# Side-chain replacements in a minibinder against a DNA polymerase III gamma subunit domain

This site asks a binder to cover exposed hydrocarbon without stranding the polar groups around it. The target, a DNA polymerase III gamma subunit domain-containing protein from a Candidatus Nealsonbacteria bacterium, presents nonpolar I107, L110, L114 and I117 alongside charged K101, E113 and E118 and polar S17, N21 and N24. A 66-residue binder meets this surface with its second and third helices. Every structure and every gain, loss or tie described here is computed rather than measured.

Target sequence: MELVSKFCDFLCQKKASEAINFLNEITEKGSDLQEFAKILINYLRQALILRLSGLSAKEAENPLITGLTKEEFQKLEKQAFAFTEGELRNILNLFLEAENKMKYSPIPQLPLELAIIESCGIT

Starting binder: SEKEEILEEVERKLREMKRLMKRNPPYREDYKLLKRFVKYAKKNKPIEDLKVLRRIARRMLEAMEK

Predicted complex (target, then binder):
Amino acid sequence: MELVSKFCDFLCQKKASEAINFLNEITEKGSDLQEFAKILINYLRQALILRLSGLSAKEAENPLITGLTKEEFQKLEKQAFAFTEGELRNILNLFLEAENKMKYSPIPQLPLELAIIESCGIT
Amino acid sequence: SEKEEILEEVERKLREMKRLMKRNPPYREDYKLLKRFVKYAKKNKPIEDLKVLRRIARRMLEAMEK
């Protein structure tokens, strides 16, 4: 259970301000935003895999999802099913784009903040 | 009120971003996204969302001005 899991709770609840404030807090404490983004993208990819696997992938025996404790897997499963498949695909794409933008953004935090807004936003 | 003051600041910064965008086309989609979220925040009106929007708007303007 890491910073990424807590961040995803805010995304599940569509709490954009809380997610952005959390991001600012970990940045102020010296966390590497590029590394955070990598871990987040992998976490979201695993959530999408679990969503696509359906009910047949319910246990630690899922070969596509590795490196999680039982508690972490249960948390990931709960979060994955808080989204529709379409929402989860869209969110993953938003953060992939944000990670790419961070490489040449003068303010690396900004691409992540904008991705949060879009992932939590209502049209 | 405090909410109204923050909202005026955000909208002022959005107008400045629009002006700078003619010289900074790569930020056009980011500007549109922020503008859309401001409209959403106005309807829901939690002050914390407006404070966050102010911070993001300042960062975005800073990035555009260099």
């Amino acid at each position: 259970m890491e910073l990424v899991s807590k961040f995803c709770d805010f995304l599940c609840q569509k709490k954009a301000s809380e997610a952005i404030n959390f991001l600012n807090e970990i940045t102020e404490k010296g966390s590497d935003l590029q590394e955070f983004a990598k871990i987040l993208i992998n976490y979201l990819r695993q959530a999408l895999i679990l969503r696509l696997s359906g009910l047949s992938a319910k246990e630690a025996e899922n070969p596509l999802i590795t490196g999680l404790t039982k508690e972490e897997f249960q948390k990931l499963e709960k979060q994955a099913f808080a989204f529709t498949e379409g929402e989860l695909r869209n969110i993953l794409n938003l953060f992939l784009e944000a990670e790419n933008k961070m490489k040449y953004s003068p303010i690396p935090q900004l691409p992540l903040e904008l991705a949060i807004i879009e992932s939590c936003g209502i049209t | 009120s405090e909410k109204e003051e923050i909202l005026e600041e955000v909208e002022r910064k959005l107008r400045e971003m629009k002006r700078l965008m003619k010289r900074n086309p790569p930020y056009r989609e980011d500007y549109k996204l922020l503008k859309r979220f401001v409209k959403y925040a106005k309807k829901n009106k939690p002050i914390e969302d407006l404070k966050v929007l102010r911070r993001i708007a300042r960062r975005m303007l800073e990035a555009m001005e260099k």

Each round alters the working design, the best so far, and is compared with it. Replacements are always in the binder.

## Round 1: L33V

L33 lies on helix 2 against the target's L114 and E118. Think of L33V as roughly neutral for predicted binding. Valine trades L114 for I117, and binder R36 pairs with the target's E118, while helix 3 loses some contact. These shifts may cancel, and leucine stays.

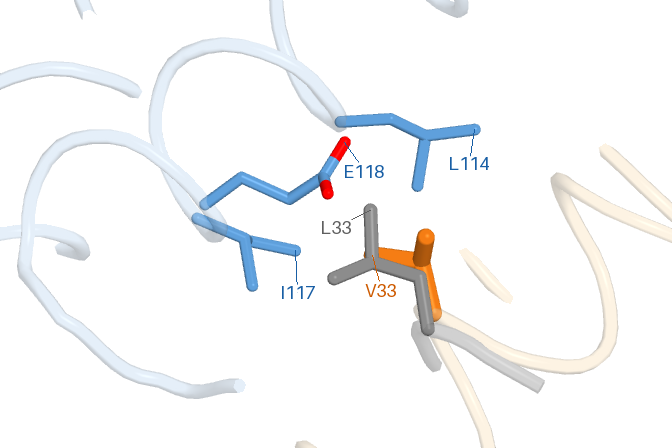
L33V near target L114, I117 and E118, with the old side chain gray, the new one orange and target residues blue. Throughout, dashed lines are the polar contacts of just the one model drawn; the discussion ignores those that don't recur across predictions.

## Round 2: Y27R and F37M

On helix 2, Y27 grazes the target's P106 and F37 rests on its I117. With both replaced, predicted binding gets worse. No reliable placement emerges, so the cost cannot be assigned to either loss of an aromatic ring.

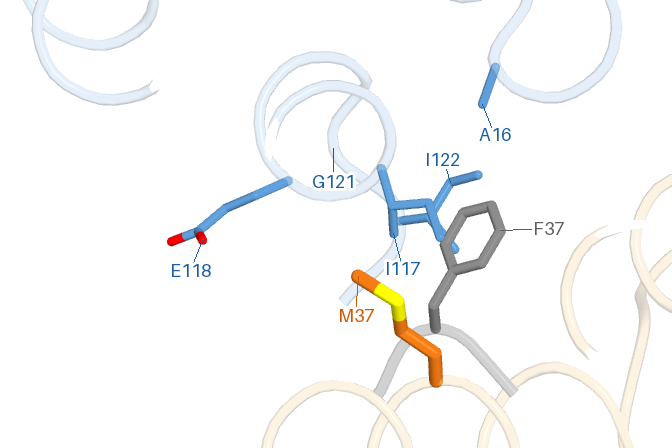
F37M with target I117, E118 and I122.

## Round 3: R59L

R59, on helix 3, hydrogen-bonds to the target's N24, leans on I107 and forms a salt bridge with E113. The R59L variant's affinity is estimated to be close to that of the working design. Leucine keeps the I107 contact, while binder R55 leaves N21 to take over N24 and E113, which probably compensates. R59 is retained.

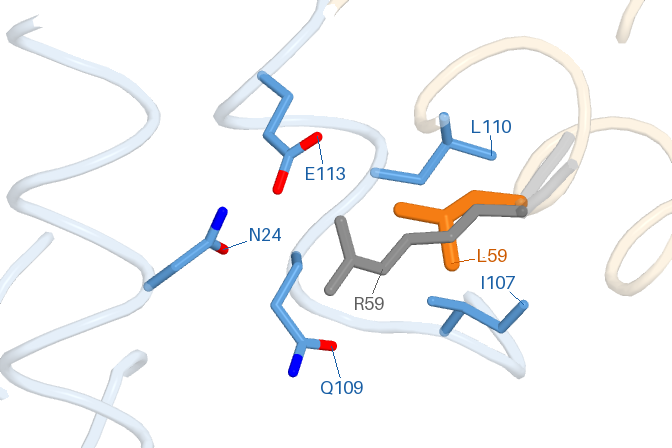
R59L with target N24, I107 and E113.

## Round 4: D49Q

D49, on helix 3, hydrogen-bonds to the target's S17. Think of D49Q as a predicted downgrade. The complex becomes uncertain; a longer, uncharged side chain may serve the serine hydroxyl less well than a short carboxylate.

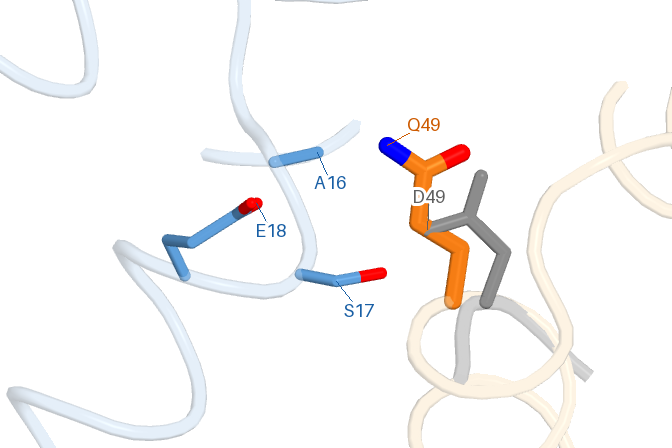
D49Q, with the variant laid onto the earlier pose, near target A16, S17 and E18.

## Round 5: L20H and Y27F

Binder L20, on helix 1, has no consistent target partner, and Y27 only brushes the target's P106. For this pair, predicted binding gets far better, and both replacements enter the working design.

H20 stays clear of the target, whereas F27 settles against P106, I107 and L110. Binder P26 also reaches P106, D30 gains L110 but loses its salt bridge to K101, and R36 pairs with E118. Removing the hydroxyl plausibly lets the ring sit deeper in a nonpolar patch, although H20 may contribute indirectly.

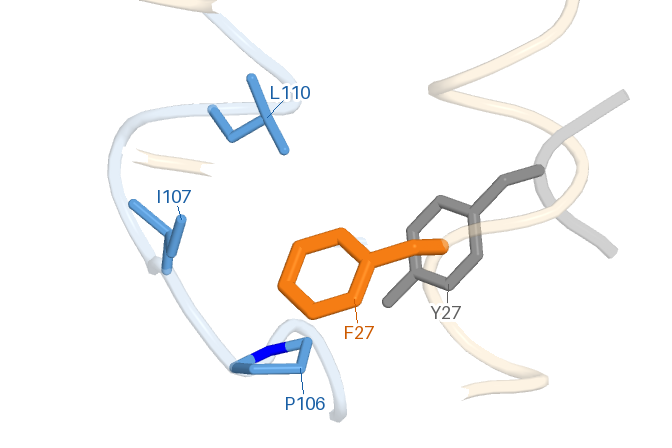
Y27F with target P106, I107 and L110.

## Round 6: F27L and R55G

F27 covers the target's P106, I107 and L110, and R55 on helix 3 hydrogen-bonds to its N21. The variant's affinity is estimated to be lower than the working design's. L27 reaches only P106, and G55 loses the hydrogen bond. Reduced coverage and glycine's poor helix propensity could both matter.

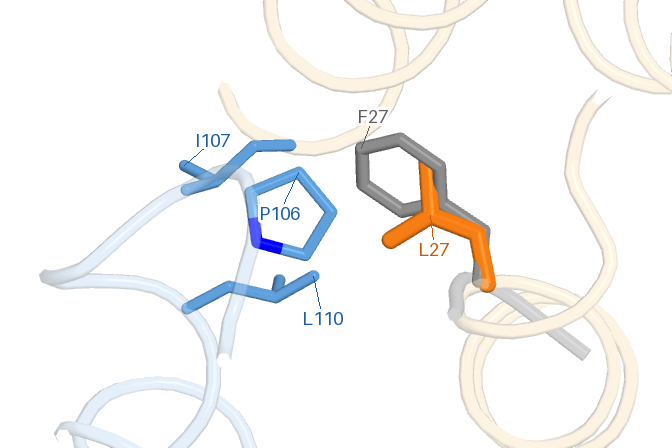
F27L with target P106, I107 and L110.

## Round 7: F27H and D49A

F27 fills the same patch, while D49 now only skims the target's A16 and S17. Think of this pair as a large downgrade in predicted binding. No dependable arrangement is found. A polar ring may suit the patch poorly, and alanine's side chain cannot hydrogen-bond, but the effects are not separated.

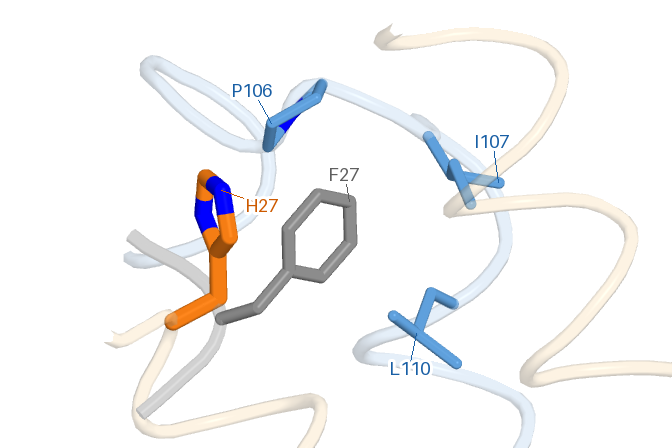
F27H, with the variant laid onto the earlier pose, near target P106, I107 and L110.

## Round 8: V10A

V10 sits on helix 1, away from the target. When it comes to V10A, predicted binding improves, and the replacement is kept. Alanine is equally remote, so contacts do not explain the gain; its stronger helix preference might.

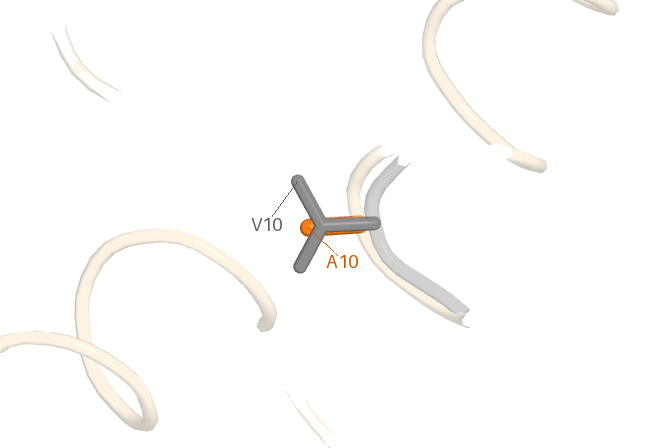
V10A, with no target residue close enough to draw.

## Round 9: D30A and F37A

On helix 2, D30 touches the target's L110 and L114, and F37 spans its L114, I117 and E118. The variant's affinity is estimated to be higher than the working design's, and both alanines are carried forward.

A30 keeps L110, while A37 makes only glancing contacts. Binder L33 gains E118 and T123, and L53 reaches I117. Removing a charge beside leucines may help, as may clearing bulk so that neighbors can approach; neither replacement is tested alone.

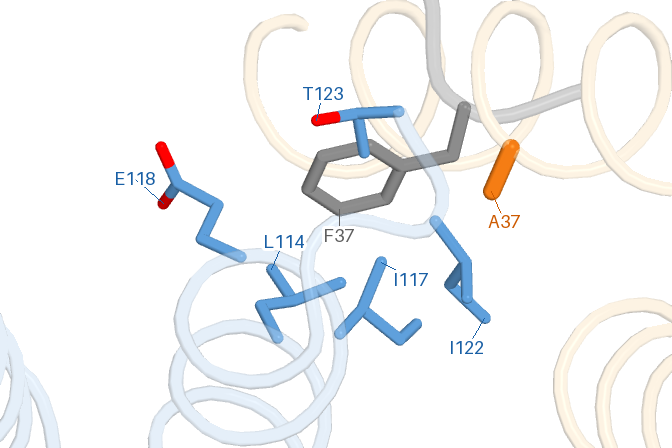
F37A with target L114, I117, E118, I122 and T123.

## Round 10: P26V and I56T

P26 starts helix 2 against the target's P106, and I56 on helix 3 lies against its E113. Think of these replacements as a large predicted setback. The binder has no well-defined position. Losing proline's rigidity or adding a hydroxyl within the interface could be responsible.

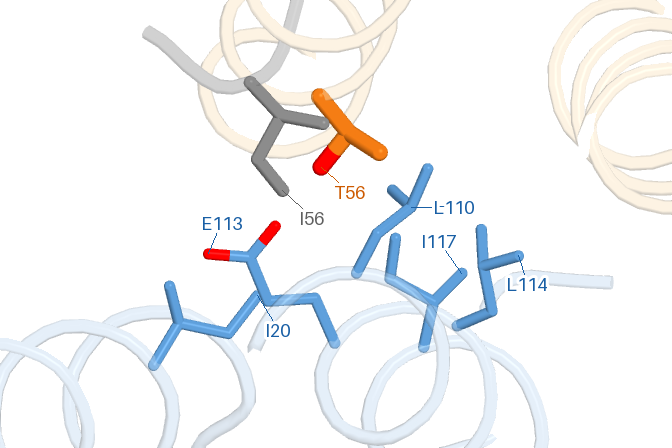
I56T with target L110, E113, L114 and I117.

## Round 11: R59T

R59 contacts the target's I107 and pairs with its E113. With R59T, predicted binding gets worse. Threonine keeps I107 but loses the salt bridge, and the pairing of binder E29 with the target's K101 also disappears. Unlike in round 3, R55 does not step in, which may explain the difference.

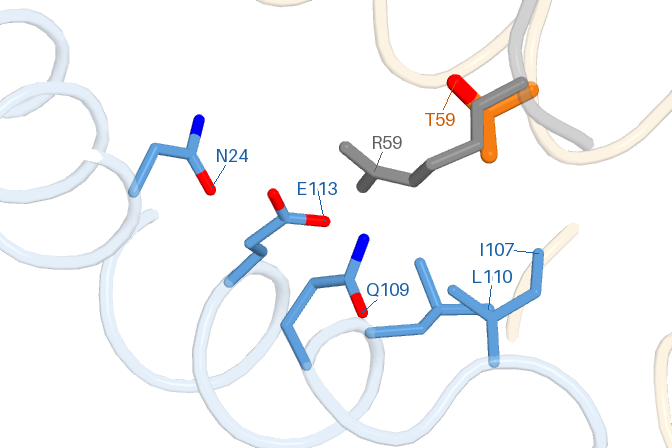
R59T with target N24, I107 and E113.

## Round 12: D49M and R59T

D49 now hydrogen-bonds to both the side chain and backbone of the target's S17, while R59 holds I107 and E113. The variant's affinity is estimated to be far below the working design's. The binder adopts a different pose, with M49 just grazing S17 and T59 disengaged. The drop exceeds that for R59T alone, suggesting that the aspartate helps anchor helix 3.

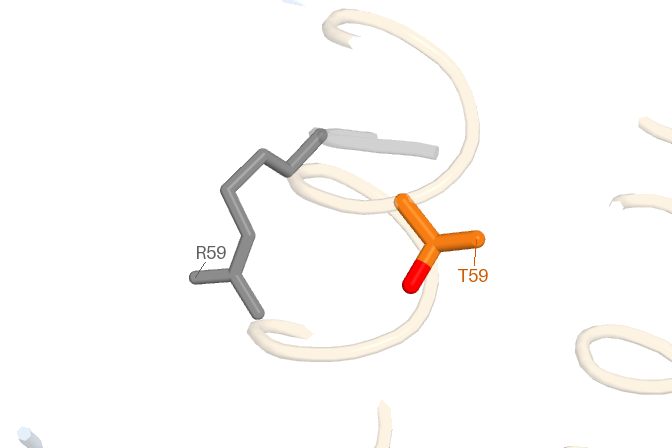
R59T, with the old binder laid onto the new pose and no target residue close enough to draw.

## Round 13: K35R and A63V

K35 on helix 2 has no lasting target contact, and A63 on helix 3 touches the target's I107. Think of the pair as about neutral for predicted binding. R35 remains free and V63 still meets I107, so the added bulk apparently buys little. Neither is adopted.

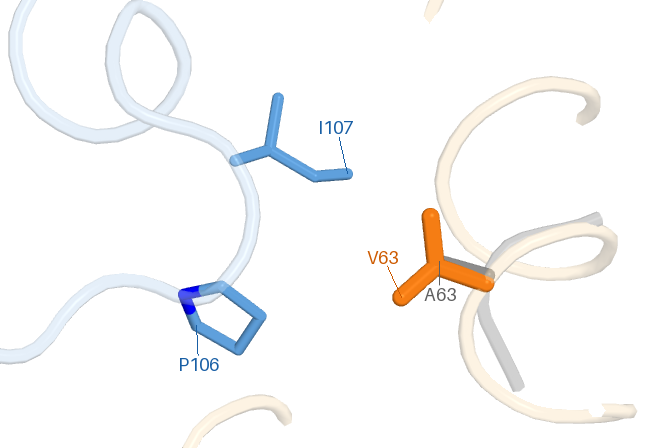
A63V with target P106 and I107.

## Round 14: L34F and D49N

L34 on helix 2 lightly contacts the target's I117, and D49 grips its S17. Here, predicted binding gets far worse, and the docking is unresolved. Asparagine keeps aspartate's size but lacks its charge, which may weaken the hydrogen bonds; the larger F34 could also crowd its neighbors.

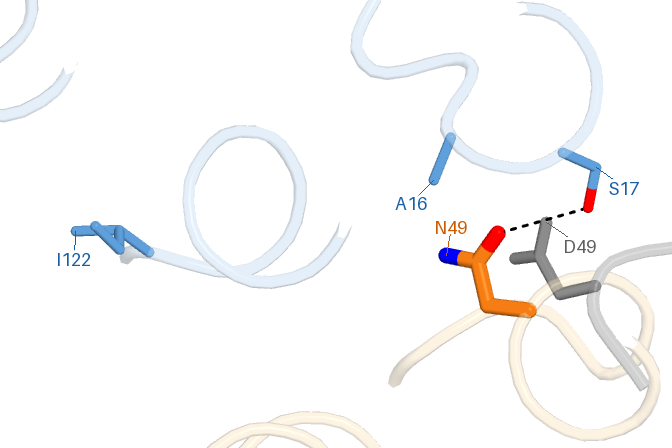
D49N with target A16, S17 and I122.

## Round 15: Y40L and V52L

Y40 on helix 2 covers the target's I122 and T123, and V52 on helix 3 meets its S17 and I20. The variant's affinity is estimated to be much lower than the working design's.

L40 loses I122, and L52 shifts from S17 to A16. Binder D49 loses its bond to the S17 backbone, L53 moves from I117 to I122, and I56 leaves E113. Helix 3 seems displaced, and a new bond from binder K45 to the target's G121 backbone apparently cannot compensate.

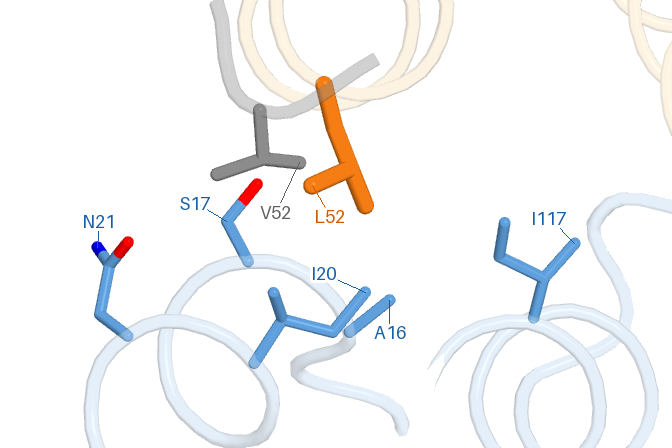
V52L with target A16, S17 and I20.

## Round 16: F27Y and L34N

F27 lies across the target's P106, I107 and L110, while L34 skims its I117. Think of this combination as a major predicted downgrade. No trustworthy complex results. Restoring the hydroxyl may undo the fit seen in round 5, but polar N34 could also disturb the binder's own packing.

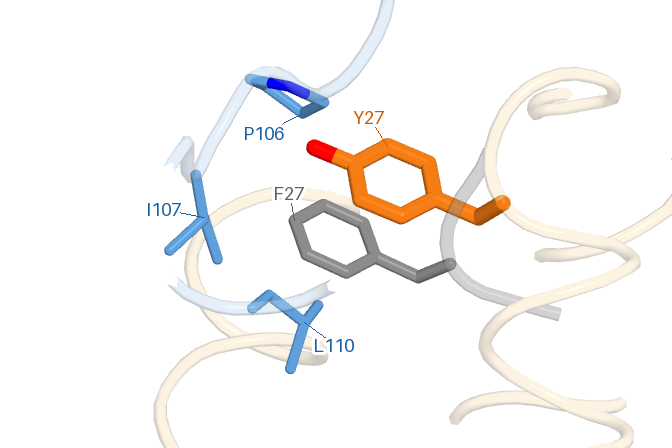
F27Y with target P106, I107 and L110.

## Round 17: E48P and M60I

On helix 3, E48 brushes the target's S17 and M60 rests on its L110. For these replacements, predicted binding falls sharply, and the binder's placement is uncertain. Proline may distort the helix near D49, or branched isoleucine may fit less well than flexible methionine.

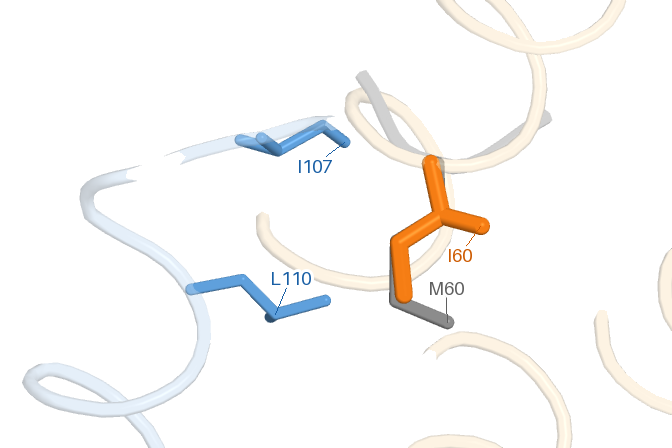
M60I with target I107 and L110.

## Round 18: L33I and K66Q

L33 contacts the target's L114, E118 and T123, while the terminal K66 has no regular partner. The variant's affinity is estimated to be close to the working design's, which stands. I33 keeps L114 and E118, and Q66 stays free. Binder I33 and Y40 both lose T123 as A37 gains I122, apparently an even exchange.

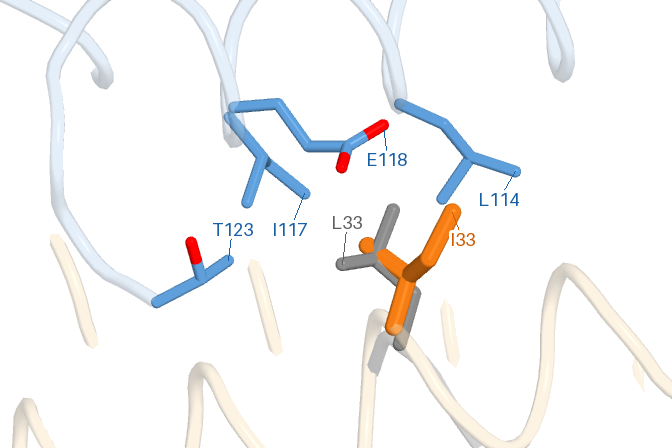
L33I with target L114, E118 and T123.

## The final design

The best design overall comes from round 9 and carries V10A, L20H, Y27F, D30A and F37A. It is predicted to bind far better than the starting design, with a confidently modelled interface.

Final binder: SEKEEILEEAERKLREMKRHMKRNPPFREAYKLLKRAVKYAKKNKPIEDLKVLRRIARRMLEAMEK

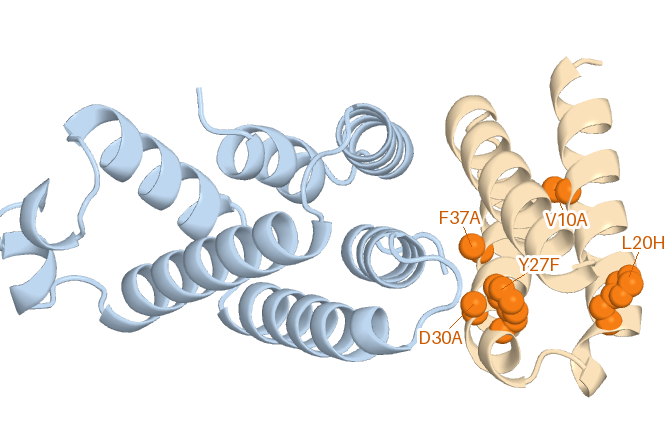
The final complex, with the target pale blue, the binder pale orange and side chains that differ from the start as orange spheres.

## What the predictions favor at this site

The predictions favor nonpolar cover over the target's P106, I107 and L110, centered on a phenylalanine at binder position 27 and supported by P26, A30, M60 and A63. Alanines at 30 and 37 are favored together, with L33 meeting the target's L114, L53 its I117 and Y40 its I122. Position 33 tolerates valine or isoleucine.

At the polar margins, the models favor a short carboxylate at binder position 49 for the target's S17, and an arginine within reach of its E113, supplied by position 59 or, in one variant, 55. Binder R55 otherwise bonds to the target's N21, and E29 pairs with its K101.

The clearest things to avoid are replacing D49 and leaving E113 unpaired. Polar or smaller residues at 27, changes to L34, and disturbances of P26, Y40, E48, V52, I56 or M60 also accompany predicted losses, although that evidence comes from paired replacements.